Side-chain swaps in a nanobody against TsaE

The starting design was a 122-residue nanobody, modelled against a short strand and the surrounding loops of the tRNA threonylcarbamoyladenosine biosynthesis protein TsaE from Pseudomonadota. All structures and outcomes described here were computed predictions, not laboratory measurements. Residues are numbered sequentially along each chain, without an antibody numbering scheme.

Target sequence: MLTIGSTDAMQRLGQRLADAARPGDTIALSGDLGAGKSTLARMILNALGFAGEVPSPTFALILPYDPPEVRIPVIHADFYRLDGAMELEELGLDAGDPALLIAEWPERVGGLAGPDTLELRITGSDASERRIDAQPGHNWQARWQQIAGELS

Starting design: AVQLQASGGGFVQPGGSLRLSCAASGFTSSNYVIGWFRQAPGKEREFVSYITSGRNFTYYEDSVKGRFTISRDNSKNTVYLQMNSLRAEDTATYYCAAMELGNGDLDEFPYWGQGTQVTVSS

In the binder's CDR2, Phe57 lay against target Ile62, Pro64, Ile75, Gly92 and Leu93, while Arg55 formed salt bridges with target Asp66 and Asp97. Binder Phe37, Phe47 and Phe109 gathered around target Phe59. Asn31 in CDR1 hydrogen-bonded to target Glu69 and the Pro64 backbone, and CDR3 reached across target Pro55, Leu63 and Tyr65. Each candidate was made from the running best and compared with it.

The first candidate carried L101V in CDR3, and its predicted affinity was greatly raised. Valine touched the same target residues as leucine had, Pro55, Leu63 and Tyr65, so the contacts alone did not explain the gain. The shorter, more rigid side chain may have fitted this surface more easily. The swap was carried forward.

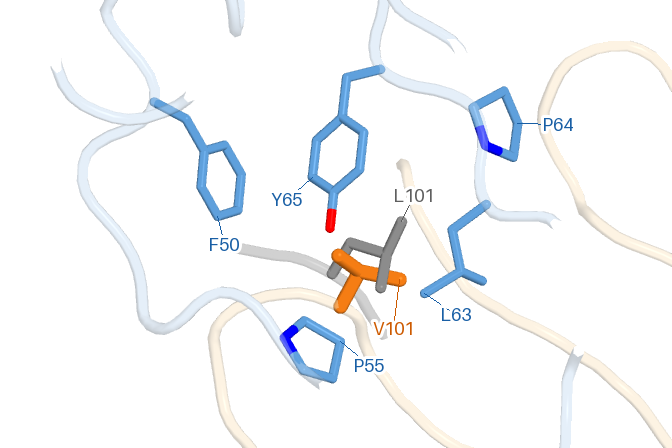
L101V beside target Pro55, Leu63 and Tyr65, with the old side chain in gray, the new one in orange and target residues in blue. The close-ups each come from a single predicted structure, whose polar contacts are dashed; only those that persist from model to model count as bonds in the text.

The G54I/M99W/N103S variant was predicted to gain affinity. In CDR2, Ile54 rested on target Pro64 and Asp66, where glycine had only grazed Pro64. In CDR3, Trp99 kept methionine's contact with target Pro55 and added Pro57 and Leu63, while position 103 made no lasting contact in either form. Binder Glu108 gained a hydrogen bond to the target Ala60 backbone, and Val101 lost target Leu63. Added nonpolar packing probably helped, although no single swap could be credited. This became the running best.

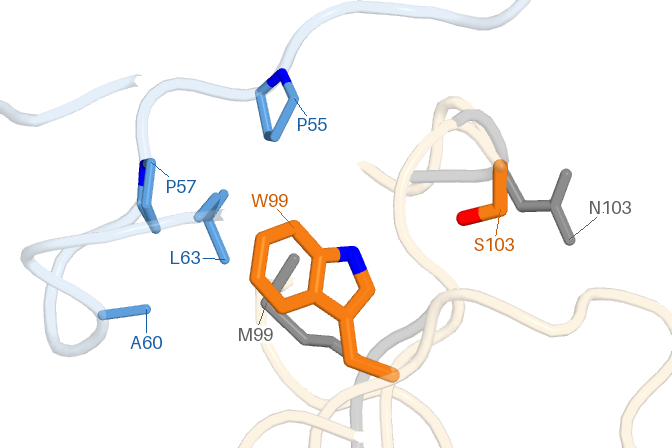
M99W and N103S, shown with target Pro55, Pro57, Ala60 and Leu63.

With R55P/F57G/F109M, the modelled hold on the target loosened sharply, and the binder could not be placed reliably. The swaps removed the charge that paired with target Asp66 and Asp97, the ring covering the patch around target Ile62, and a ring beside target Phe59. Any of these losses could have mattered.

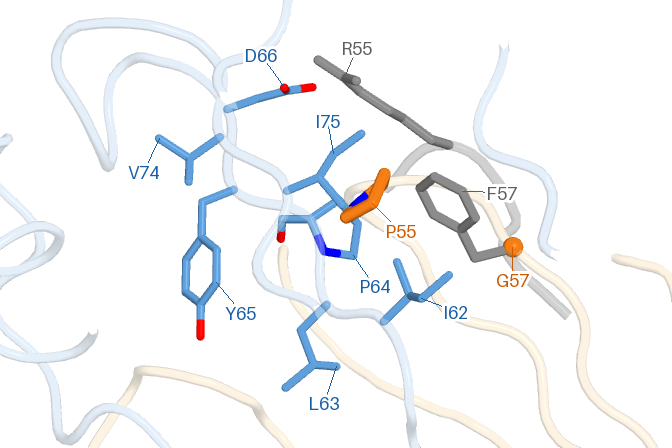
R55P and F57G laid onto the earlier pose, near target Ile62, Pro64, Asp66 and Ile75.

For Y50H/G102Y, computed affinity was greatly lowered. Tyr50 in CDR2 had touched target Phe59 and Ala60 and hydrogen-bonded to the Leu61 backbone, whereas histidine packed and bonded only at Ala60. In CDR3, Tyr102 met target Phe50 and Gly52 but lacked the backbone hydrogen bond that glycine had made with Glu53. Both positions thus gave up an existing interaction.

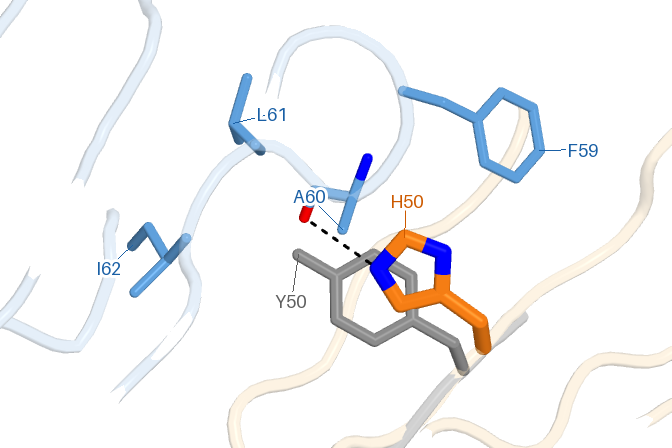
Y50H beside target Phe59, Ala60 and Leu61.

The I54W variant was expected to lose much of its affinity. Isoleucine had sat against target Pro64 and Asp66, but with tryptophan no dependable arrangement emerged. The indole ring was plausibly too large for this site.

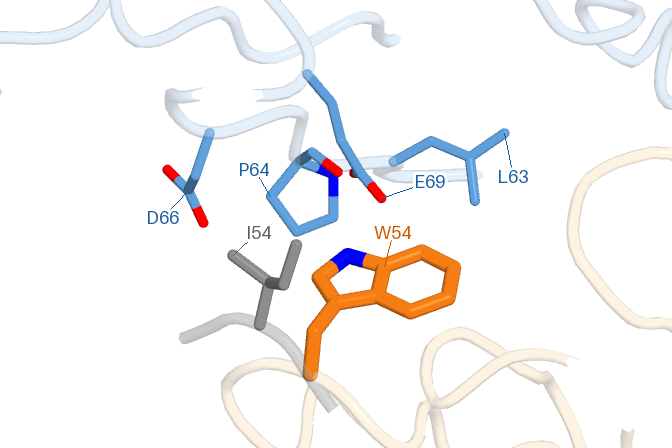
I54W with target Pro64, Asp66 and Glu69.

With I54V, the predicted hold was essentially unchanged. Valine preserved the packing against target Pro64 and Asp66, and binder Asn31 gained packing against target Glu69. A small branched side chain appeared sufficient here, and the running best kept Ile54.

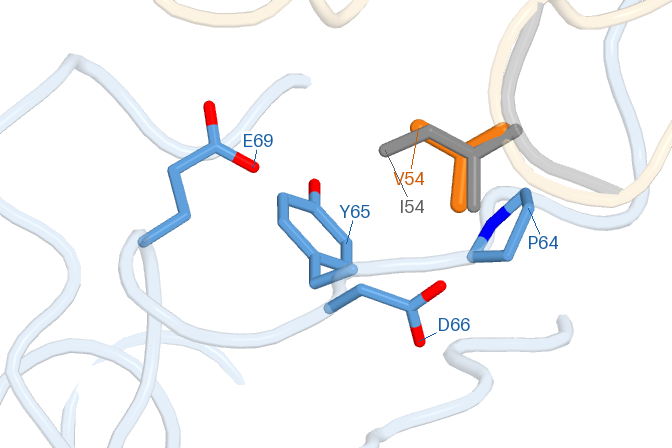
I54V beside target Pro64 and Asp66.

The next candidate combined R55P/Y59F, and its predicted affinity fell steeply. Arg55 had paired with target Asp66 and Asp97, and Tyr59, also in CDR2, had touched target Leu61. The variant's placement was too uncertain to assign new contacts. Proline removed a charge and constrained the backbone, a more drastic change than losing a hydroxyl, but the two effects were not separated.

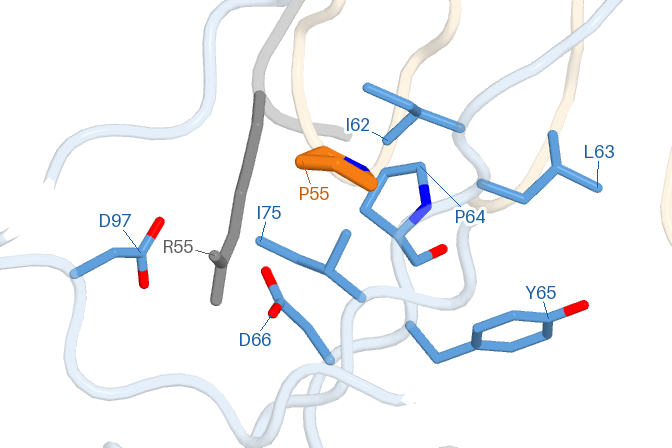
R55P superimposed on the earlier pose, with target Pro64, Asp66 and Asp97.

The Y50L/W99M variant gained computed affinity. Leu50 kept contact with target Phe59 and Ala60 without tyrosine's hydrogen bond to Leu61. Met99, the starting residue again, touched only target Pro55, giving up Pro57 and Leu63, while binder Asn31 added packing against target Glu69. These mostly reduced contacts did not account for the improvement, but they showed that neither aromatic residue was indispensable. Both swaps entered the running best.

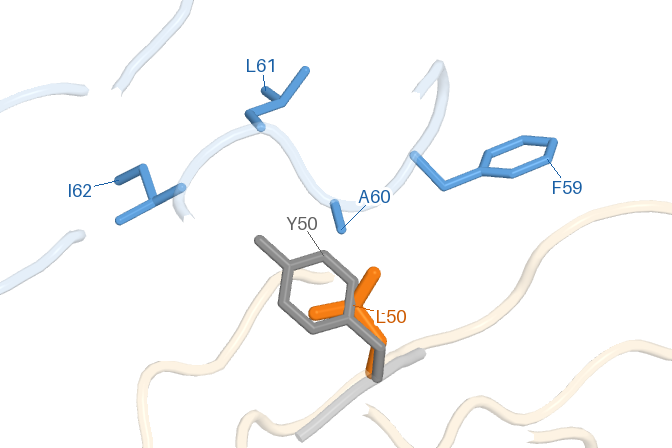
Y50L next to target Phe59, Ala60 and Leu61.

With N31F/G104K/F109E, the predicted hold weakened severely, and the complex took no reliable form. Phenylalanine could not reproduce the side-chain hydrogen bonds from Asn31 to target Glu69 and the Pro64 backbone. In CDR3, glutamate replaced a ring beside target Phe59 with a charge, and lysine added bulk where Gly104 had only skimmed target Glu53. The share of each swap remained unknown.

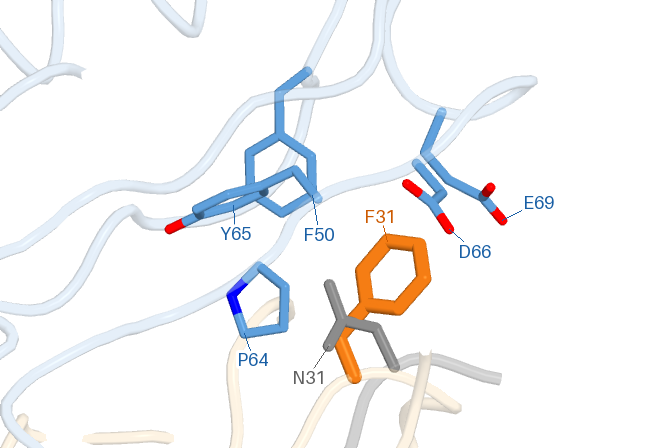
N31F with target Pro64, Tyr65 and Glu69.

For V101M, modelled affinity was greatly lowered. Methionine added target Phe50 and Leu63 to valine's Pro55 and Tyr65. Elsewhere, however, binder Phe57 lost target Leu93, Met99 lost target Pro55, and Glu108 lost its bond to target Ala60. Together with the earlier result for leucine, this suggested that a longer side chain at 101 hindered the seating of the binder.

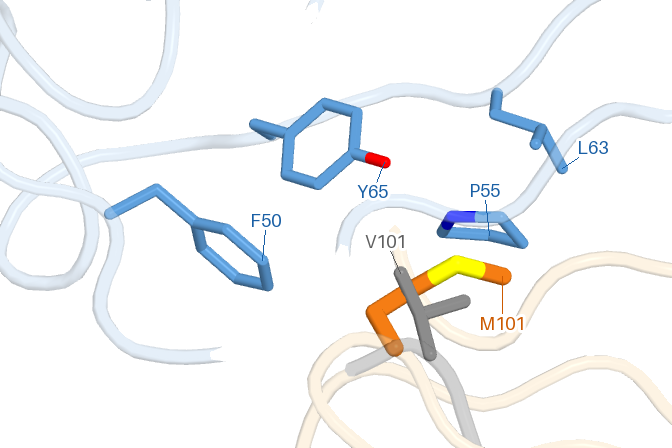
V101M among target Phe50, Pro55, Leu63 and Tyr65.

The I54K/M99Y/L106A variant was predicted to lose affinity. Lys54 kept target Pro64 but lost Asp66, forming no salt bridge despite its charge. Tyr99 left target Pro55 and only brushed Pro57, Ala60 and Leu63, and position 106 in CDR3 had no stable contact before or after. Binder Glu108 gained a hydrogen bond to target Thr58 but lost those to the Phe59 and Ala60 backbone, which may have contributed.

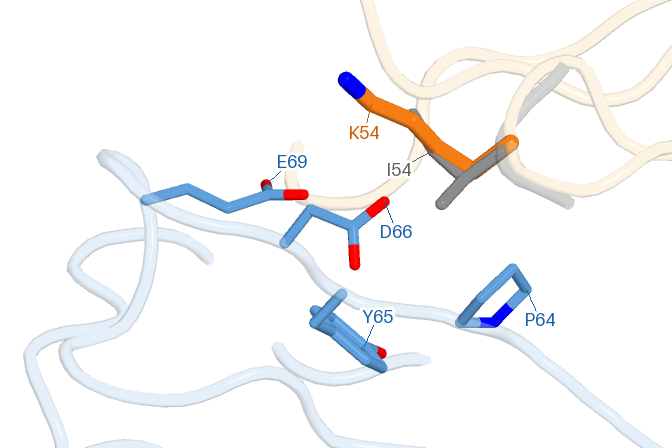
I54K beside target Pro64 and Asp66.

With N31P/L50V, the computed hold loosened greatly. Pro31 only grazed target Pro64, giving up both of asparagine's hydrogen bonds and its packing against Glu69. The shorter Val50 reached target Ala60 but no longer Phe59. The polar loss, the nonpolar loss or both could have been responsible.

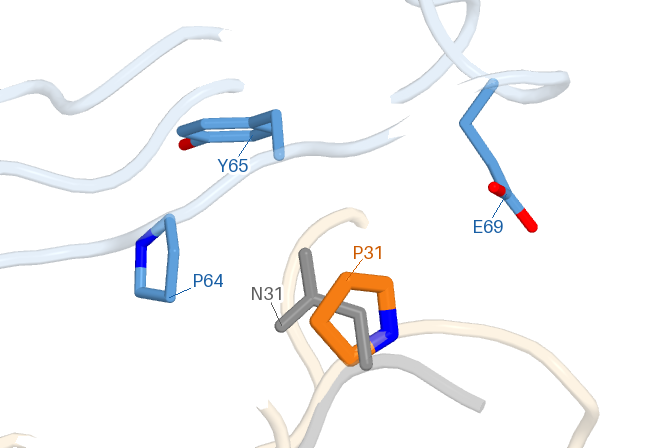
N31P near target Pro64, Tyr65 and Glu69.

For L50R, predicted affinity was lowered. Arginine kept contact with target Ala60 and hydrogen-bonded to its backbone, but left Phe59. Binder Phe109 also lost target Phe59, while Arg55 and Glu108 lost packing against target Pro64 and Pro57, respectively. A new polar bond apparently did not repay the disturbance of this nonpolar cluster.

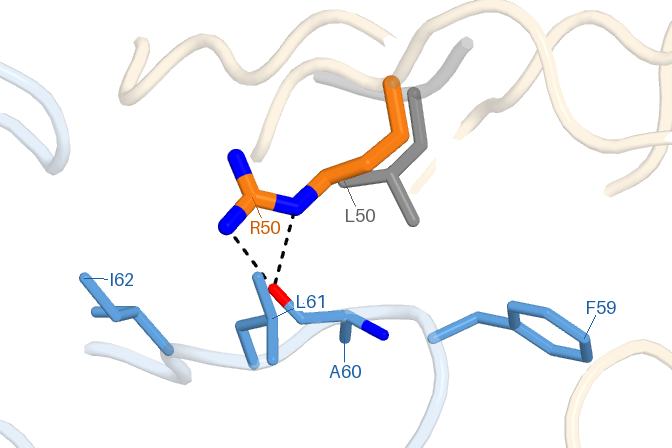
L50R with target Phe59, Ala60 and Leu61.

The N31W/F57M/G102H variant was expected to lose much of its affinity, and its position on the target was unresolved. The swaps replaced the amide bonded to target Pro64 and Glu69, the ring spanning the patch around target Ile62 and Leu93, and the glycine bonded to target Glu53. With all three sites altered, the effect of methionine at 57 could not be judged alone.

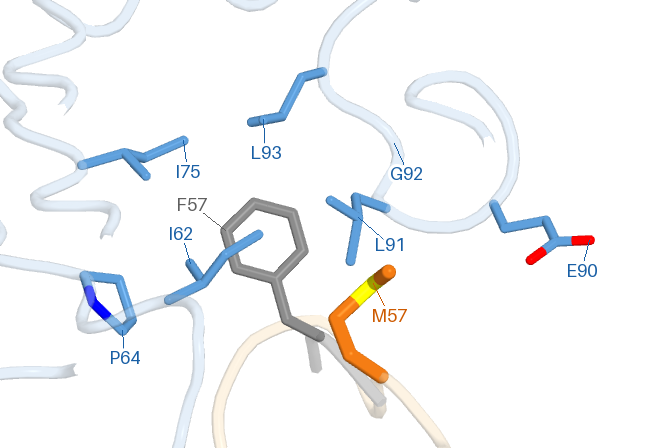
F57M among target Ile62, Pro64, Ile75, Gly92 and Leu93.

With R55G, the modelled hold loosened sharply, leaving no trustworthy placement. Arginine had rested on target Pro64, formed a salt bridge with Asp66 and hydrogen-bonded to the Asp97 backbone. This single swap isolated the importance of Arg55, probably as a long, positive anchor at an acidic site, although glycine may also have made the loop more flexible.

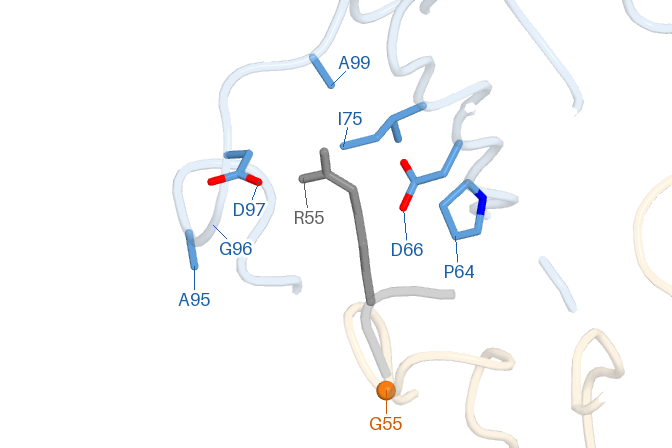
R55G laid onto the earlier pose, with target Pro64, Asp66 and Asp97.

For S29H/N31Y in CDR1, computed affinity fell steeply, and new contacts could not be assigned. Ser29 had scarcely reached target Glu69, whereas Asn31 had bonded to both Glu69 and Pro64. Replacing that small amide with a ring was the likelier cause, though it was not tested separately.

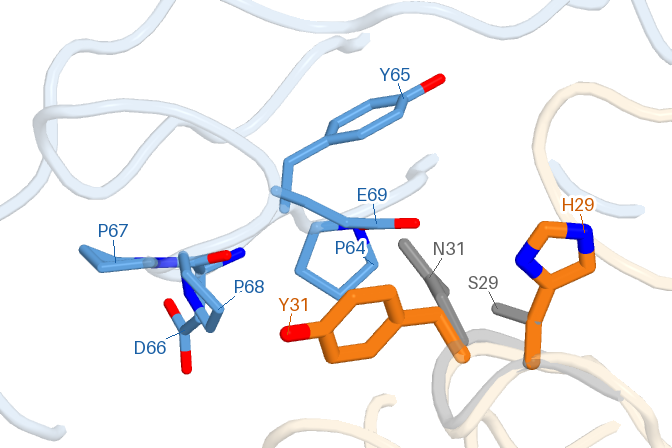
N31Y and S29H superimposed on the earlier pose, near target Pro64, Pro68 and Glu69.

The G102H variant lost much of its predicted affinity. Glycine's backbone hydrogen bond with target Glu53 gave way to glancing contacts with Phe50, Gly52 and Glu53. Binder Leu106 gained target Pro55, but Phe57 lost target Leu93, and Glu108 lost target Pro57 and its bond to the Thr58 backbone. As with tyrosine earlier, a bulky side chain seemed to prevent the close approach of the two backbones.

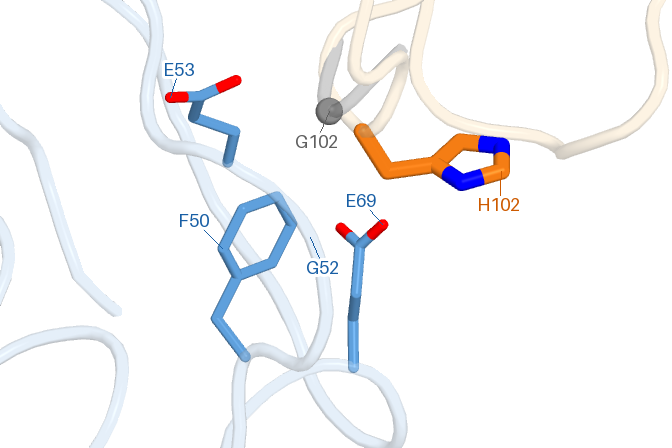
G102H beside target Phe50, Gly52 and Glu53.

The best design overall was the one obtained with Y50L/W99M. It differed from the start by Y50L/G54I/L101V/N103S, with far higher predicted affinity and a confidently modelled interface.

Final design: AVQLQASGGGFVQPGGSLRLSCAASGFTSSNYVIGWFRQAPGKEREFVSLITSIRNFTYYEDSVKGRFTISRDNSKNTVYLQMNSLRAEDTATYYCAAMEVGSGDLDEFPYWGQGTQVTVSS

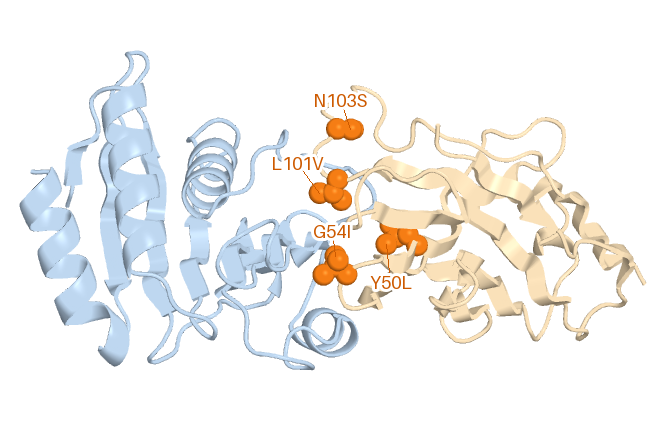
The whole final complex, with the target in pale blue, the binder in pale orange and the side chains that differ from the start as orange spheres.

Against this target, the predictions favored polar anchors surrounded by compact nonpolar packing. Single swaps supported keeping binder Arg55 at target Asp66 and Asp97, and Gly102 against the target Glu53 backbone. Combined swaps gave less direct support for Asn31 at target Pro64 and Glu69, Phe57 on the patch around target Ile62, and Phe109 beside target Phe59. Binder Phe37 and Phe47 also met target Phe59, and Glu108 bonded to the target backbone from Thr58 to Ala60, but these three were never varied.

For packing, the predictions favored valine at binder position 101, isoleucine or valine at 54, and leucine at 50 together with methionine at 99. They disfavored longer side chains at 101, rings at 102, tryptophan at 54, arginine at 50, and every candidate that replaced Asn31 or Arg55. Reaching more target residues was less useful than a fit that left the neighboring contacts intact.